Researcher: The target is PTS sugar transporter subunit IIA from Streptococcus pneumoniae, with the sequence: MQVSSYVQSSKINKFENNVFRQYFSKENFLICTESDKVNLLEKMVEGLSVGESNEFEQSLLYGIKQREELSSVVFSEKIAVPHPIQPFGTEGKVSVAICKDSLLWDNQSSHVQLVFLLSPSIYGNEGLATVTKKIVSLTENDELQNQLISCNNFEDFINIFEKIK

The starting minibinder is: MRRDRRARARRILRLRRRISRRAREARGNGALRRILRNFMAMLDLIGEFFIDNGDDADEMLDFLEERVRRADDRLDRLARR

Co-folded model of the target and the binder:
Amino acid sequence: MQVSSYVQSSKINKFENNVFRQYFSKENFLICTESDKVNLLEKMVEGLSVGESNEFEQSLLYGIKQREELSSVVFSEKIAVPHPIQPFGTEGKVSVAICKDSLLWDNQSSHVQLVFLLSPSIYGNEGLATVTKKIVSLTENDELQNQLISCNNFEDFINIFEKIK
Amino acid sequence: MRRDRRARARRILRLRRRISRRAREARGNGALRRILRNFMAMLDLIGEFFIDNGDDADEMLDFLEERVRRADDRLDRLARR
């Protein structure tokens, strides 16, 4: 008899805990040092472009601009959720930026400290529904927002984000 | 099913119109208007990315309708004052 039960339990727990987590990565998490929204978005999209076509960065940035022309992507006083008017990526991904000193986002003087850039997949986005519901729940909880804003690394961020119901 | 997709599209449109109306009625309450605008953003995401993912779209619409109902109750309480 192999000692497979321990390994099997570990694999099962990892799989179950990471269903929506596939959309997040340490490589697509940053503490914002930019003072300008456009510069921040360019940096976030650059990180998302790993493994994508040469045209991806330009297409995604333009898609985000087109989407914002329709309506605001500011979900709460502290949270923006930029996303493109249509999918461009081959994998669904989310880029996260924490702006400790807040960042002026739009002409209505919205200042944000959490930015969730959603890059949907052209193939399907089932896990992104969970991400979106967690973001809406987060907008209703000031304590959780402040805890996330206080994070200095991806591990702390994702451990808190996973617990949002 | 094509019929299920059309029903979801109609549900989205009805809810969008309701949220838009309530946001205009909340003109003197900036916090409530922002909440309603956030629900509009979520509706747009559902229509943009989830309309063909039946169970996920329905679950997100159910989630959002409950939040809209809470906002309606708040507006109705404010109107009685």

Modeller: All the structures and effects we discuss are predictions from a structural model, plausible but not experimentally verified.

Researcher: What does D56E do to the binder?

Modeller: D56, in helix 3, rests against the target's A129. The modelled interaction stays about the same. Glutamate keeps that contact and reaches the target's E126, but the like charges may cancel any benefit. The starting design remains the incumbent.

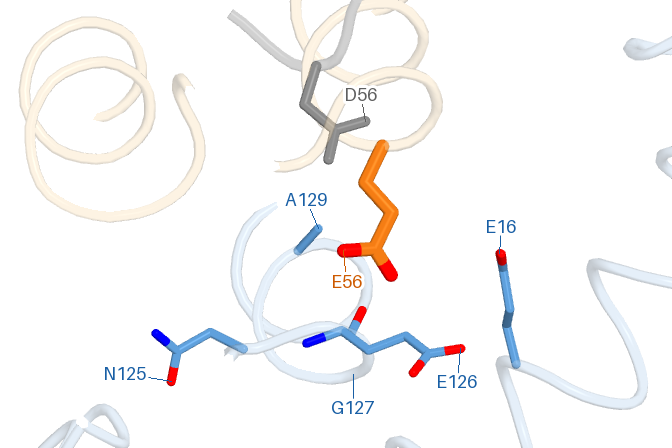
D56E is shown with the old side chain gray, the new one orange and target residues, including E126 and A129, blue. Here and below, any dashes link polar atoms that lie close in one sampled model; the text goes by what most predictions agree on, which may be fewer bonds.

Researcher: What about F49H/R67Q?

Modeller: Binder F49, in helix 2, touches the target's H83, Q86, P87 and P120, while binder R67, in helix 3, forms a salt bridge with target E140. The modelled interaction gets weaker, so the pair is dropped. The variant has no reliable placement, which leaves its contacts unknown. Losing either a hydrophobic ring or a charge pair could be responsible.

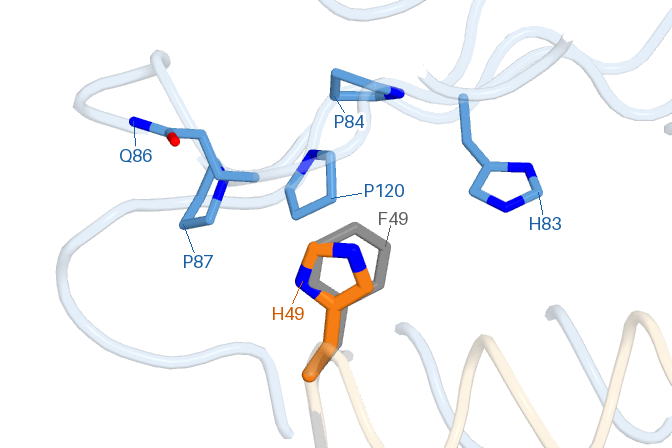
F49H is drawn with target residues H83, Q86, P87 and P120.

Researcher: And E48Q?

Modeller: In helix 2, E48 makes a salt bridge with the target's own R67 and a hydrogen bond to its H83. There is no appreciable change in the modelled interaction. Neutral glutamine only grazes those residues and target I85, so the polar links appear dispensable here. E48 stays.

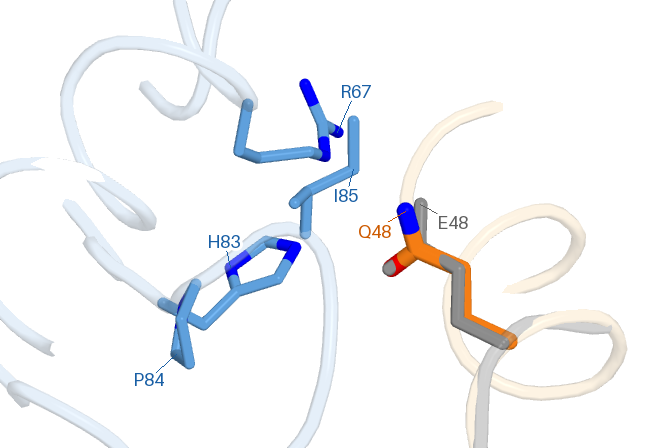
E48Q appears beside the target's R67, H83 and I85.

Researcher: How does N38K fare?

Modeller: N38, also in helix 2, lies against target F75 and hydrogen-bonds to its backbone. The modelled interaction holds level. Lysine reaches target T139 instead and hydrogen-bonds there, apparently trading one polar contact for another. The incumbent stands.

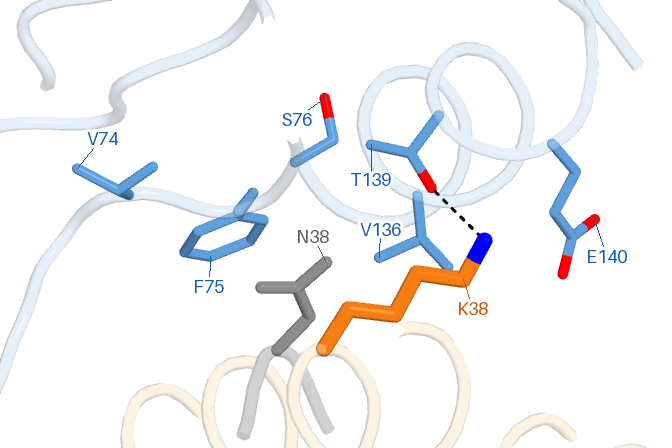
N38K is shown with target residues including F75 and T139.

Researcher: What happens with F63W?

Modeller: F63, in helix 3, leans on K133 and V136 of a target helix. This variant leaves the modelled interaction much as it was. Tryptophan touches the same residues, so its larger ring seems to find no extra surface to cover. It is not kept.

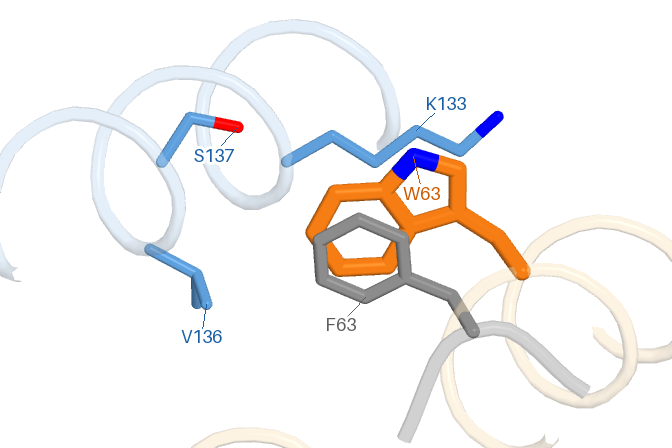
F63W is drawn against the target's K133, V136 and S137.

Researcher: And D44E?

Modeller: D44, in helix 2, forms a salt bridge with target R67 and a hydrogen bond with target S71. The modelled interaction is essentially unchanged. Glutamate makes both links too, suggesting that either length of acid fits. The incumbent keeps D44.

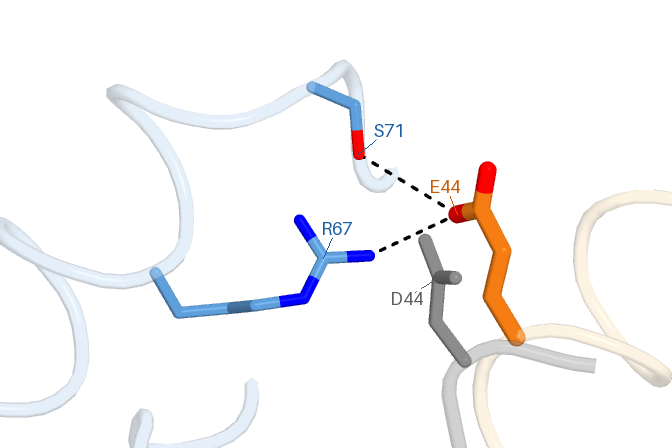
D44E appears with the target's R67 and S71.

Researcher: What does M60L do?

Modeller: M60, in helix 3, touches the target's A129 and T132. The modelled interaction gets stronger, and this variant becomes the incumbent. Leucine retains those contacts and adds target K133. Elsewhere, binder M42 meets target F75 and binder E59 settles against K133, though binder F49 loses target Q86. The branched, less flexible leucine probably seats more snugly on the target helix.

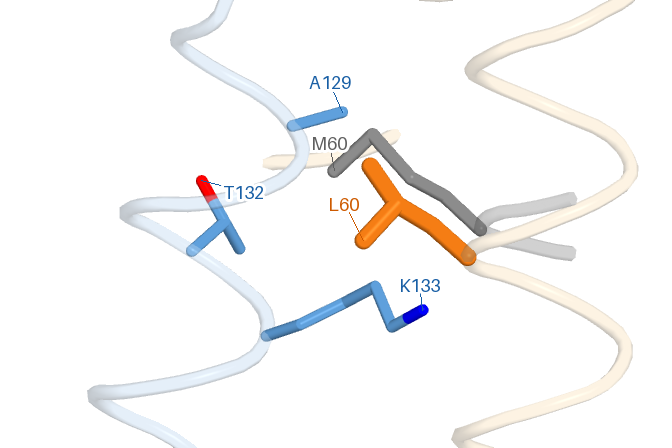
M60L is shown with target residues A129, T132 and K133.

Researcher: What about A41D/R67Y?

Modeller: A41, in helix 2, sits against target F75, and binder R67 has its salt bridge with target E140. Here the modelled interaction gets much weaker, and both mutations are discarded. No dependable binding arrangement emerges. Pressing a charged aspartate against an aromatic ring could be costly, as could replacing the arginine with a bulky neutral ring, but the effects cannot be separated.

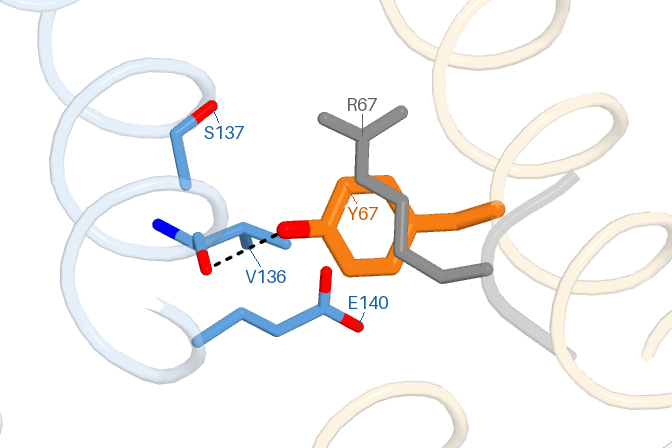
R67Y is drawn with the target's V136, S137 and E140.

Researcher: How does L45N fare?

Modeller: L45, in helix 2, contacts the target's F75 and H83. The modelled interaction comes out about even. The binder shifts, and asparagine hydrogen-bonds to target R67 and the backbone of target S72 while touching V73 and F75. Binder I46 gains contacts with target F75 and T132, while binder N38 loses F75 and binder E48 loses its hydrogen bond to H83. These changes seem to balance, and the variant is set aside.

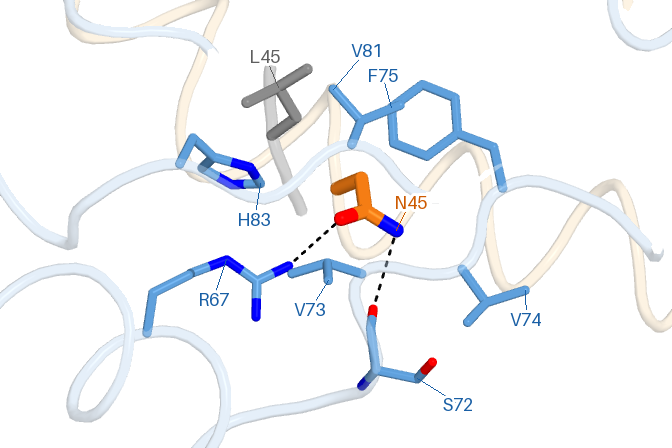
L45N appears among target residues including R67, S72, V73, F75 and H83.

Researcher: And F63M?

Modeller: The incumbent's F63 still lies on target K133 and V136. With this mutation the modelled interaction gets much stronger, giving a new incumbent. Methionine itself touches only V136, so its own contacts do not explain the gain. Elsewhere, binder R37, A41 and D56 pick up target S72, V73 and K133 respectively, while binder N38 loses its backbone hydrogen bond to target F75 and binder L60 loses target A129. Since tryptophan brought no benefit, a slimmer, flexible chain may let the helices settle better than a ring does.

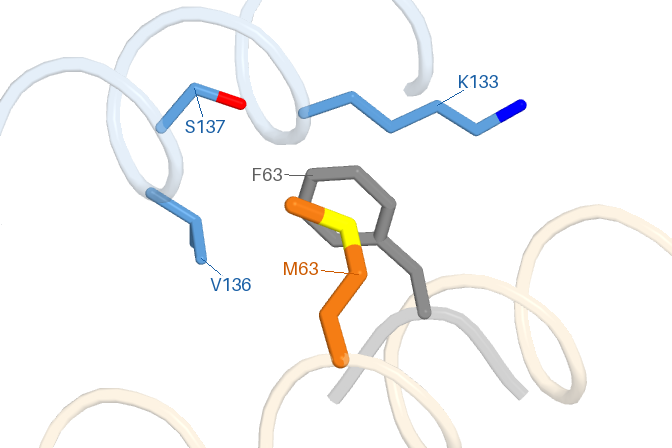
F63M is shown beside the target's K133, V136 and S137.

Researcher: What happens with L45F/E59M?

Modeller: Binder L45 now touches target F75, H83 and L118, and E59, in helix 3, forms a salt bridge with target K133. The pair makes the modelled interaction stronger, and both mutations enter the incumbent. F45 keeps the leucine's partners and adds target V81 and T132, plausibly filling a largely hydrophobic hollow more completely. M59 lies along K133, which binder M63 now touches too, although the salt bridges to that lysine from binder positions 56 and 59 are gone. This variant alone cannot assign the credit.

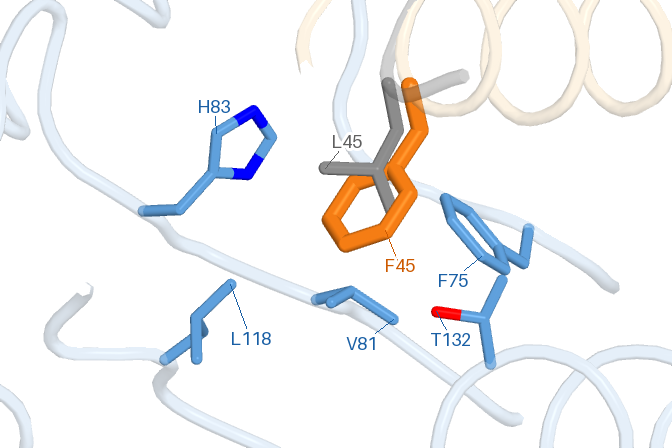
L45F is drawn among target residues F75, V81, H83, L118 and T132.

Researcher: What does L43A do?

Modeller: L43 is in helix 2 and has no lasting contact with the target. No real difference shows in the modelled interaction. Alanine makes no steady contact either, as expected for a position outside the interface. L43 is retained.

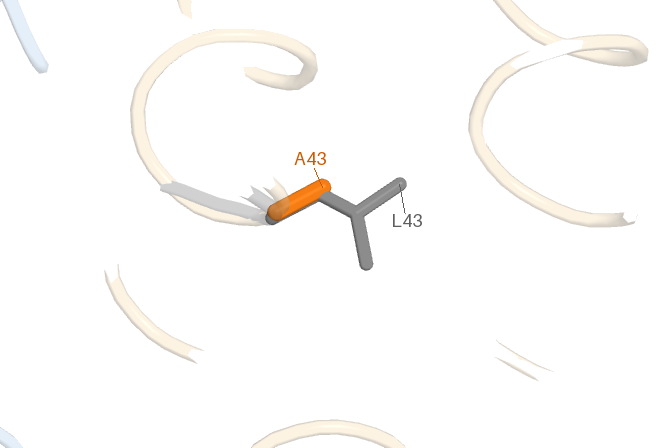
L43A is shown with no target residue near enough to draw.

Researcher: And N53A?

Modeller: N53, in a binder loop, does not touch the target consistently. The modelled interaction stays level. Alanine likewise finds no regular partner, so this side chain probably contributes little. The incumbent is unchanged.

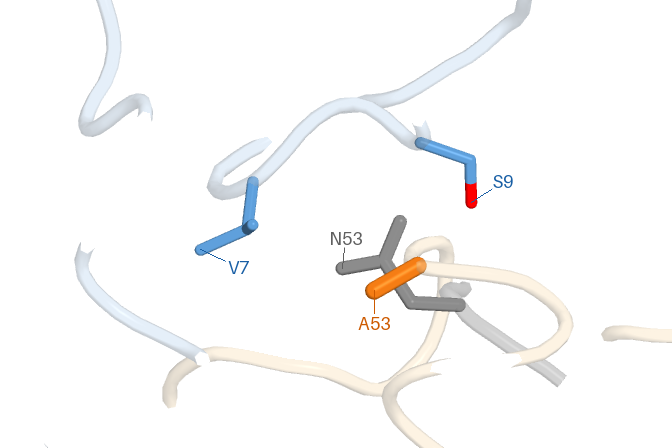
N53A appears with the target's V7 and S9.

Researcher: How does N38H/R67Q fare?

Modeller: Binder N38 now touches target F75 and S76. Binder R67 pairs with target E140, lies against V136, and hydrogen-bonds to T139 and the V136 backbone. The modelled interaction is about as strong as before. Histidine adds target V74 and E77, and binder R34 gains a salt bridge to E77. Glutamine loses the charge pair but keeps the backbone hydrogen bond and still touches E140. That tolerance points to F49H as the likelier problem in F49H/R67Q, though the surrounding design has changed. Neither mutation is kept.

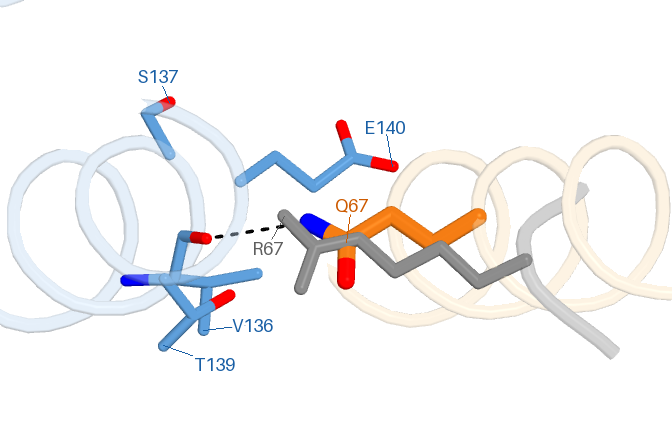
R67Q is drawn with the target's V136, T139 and E140.

Researcher: What about M59D?

Modeller: Binder M59 rests along target K133. The modelled interaction neither strengthens nor weakens noticeably. Aspartate forms a salt bridge with the lysine, as does binder D56, while binder M63 loses touch with it. Lysine offers both a hydrocarbon stem and a charged tip, so either chemistry seems acceptable. This suggests that F45 supplied most of the gain from L45F/E59M. M59 stays.

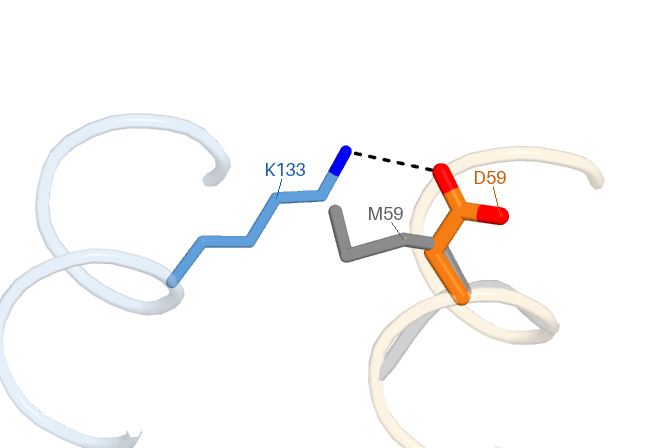
M59D is shown next to the target's K133.

Researcher: And N38H by itself?

Modeller: The incumbent's N38 lies against target F75 and S76. The modelled interaction shows no clear change. Histidine again spreads across target V74 to E77, and the salt bridge from binder R34 to E77 reappears, so extra contact with this loop evidently need not help. It also seems unlikely that histidine was masking a large cost from R67Q. N38 stays.

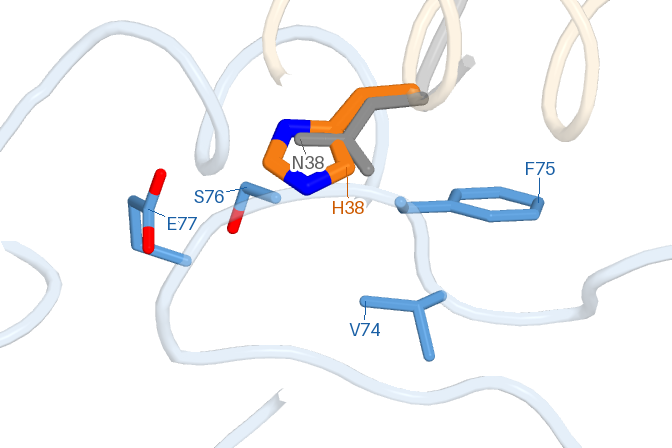
N38H appears with target residues V74, F75, S76 and E77.

Researcher: What does D56E do in the present incumbent?

Modeller: Binder D56 touches target A129, as at the start. The modelled interaction remains about the same. Glutamate simply keeps that contact, so the added length appears to offer nothing, and it is not adopted.

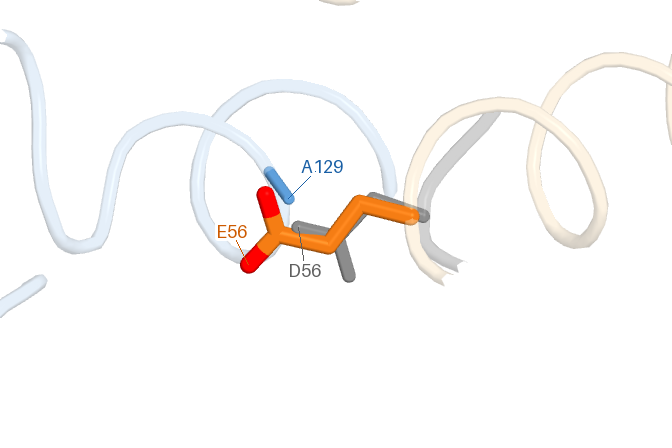
D56E is drawn beside the target's A129.

Researcher: Which design is best overall?

Modeller: The one carrying L45F/E59M/M60L/F63M. Its modelled interaction is much stronger than the starting design's, and its interface is predicted with confidence. Its sequence is: MRRDRRARARRILRLRRRISRRAREARGNGALRRILRNFMAMLDFIGEFFIDNGDDADMLLDMLEERVRRADDRLDRLARR

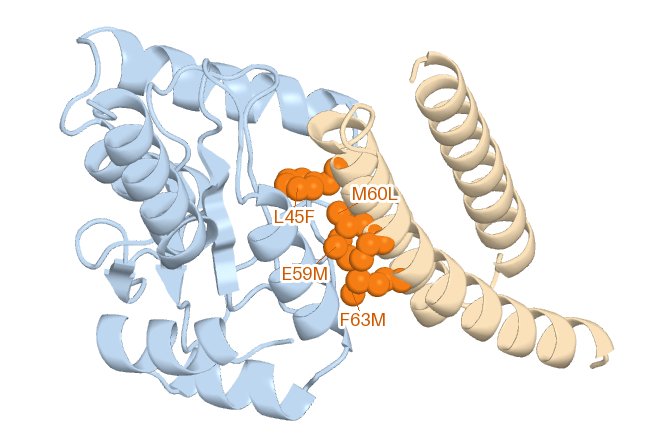
The whole final complex is shown with the target pale blue, the binder pale orange and side chains that differ from the start as orange spheres.

Researcher: So what does this target want from a binder?

Modeller: The predictions favor a hydrophobic core presented by helices 2 and 3. On helix 2, that means phenylalanine at 45, reaching target F75, V81, H83, L118 and T132, beside F49, which covers target H83, P120 and L128. Binder A41 and M42 flank target F75, and binder F50 meets target L128, A129 and T132, though M42 and F50 were never varied. On helix 3, the predictions favor leucine at 60 and methionine at 63 against target T132, K133 and V136, with methionine in place of an aromatic ring giving the largest gain.

The rim looks more forgiving. Binder acids at 44 and 48 face the target's S71, R67 and H83, and binder R67 and R70 face target E140, but the individual salt bridges examined appear replaceable. Binder position 38 accepts several polar side chains, 56 either acid, and 59 methionine or an acid. The predictions argue against A41D/R67Y and F49H/R67Q, so the cautious choice is to keep 41 small and uncharged, keep 49 hydrophobic and aromatic, and avoid tyrosine at binder position 67.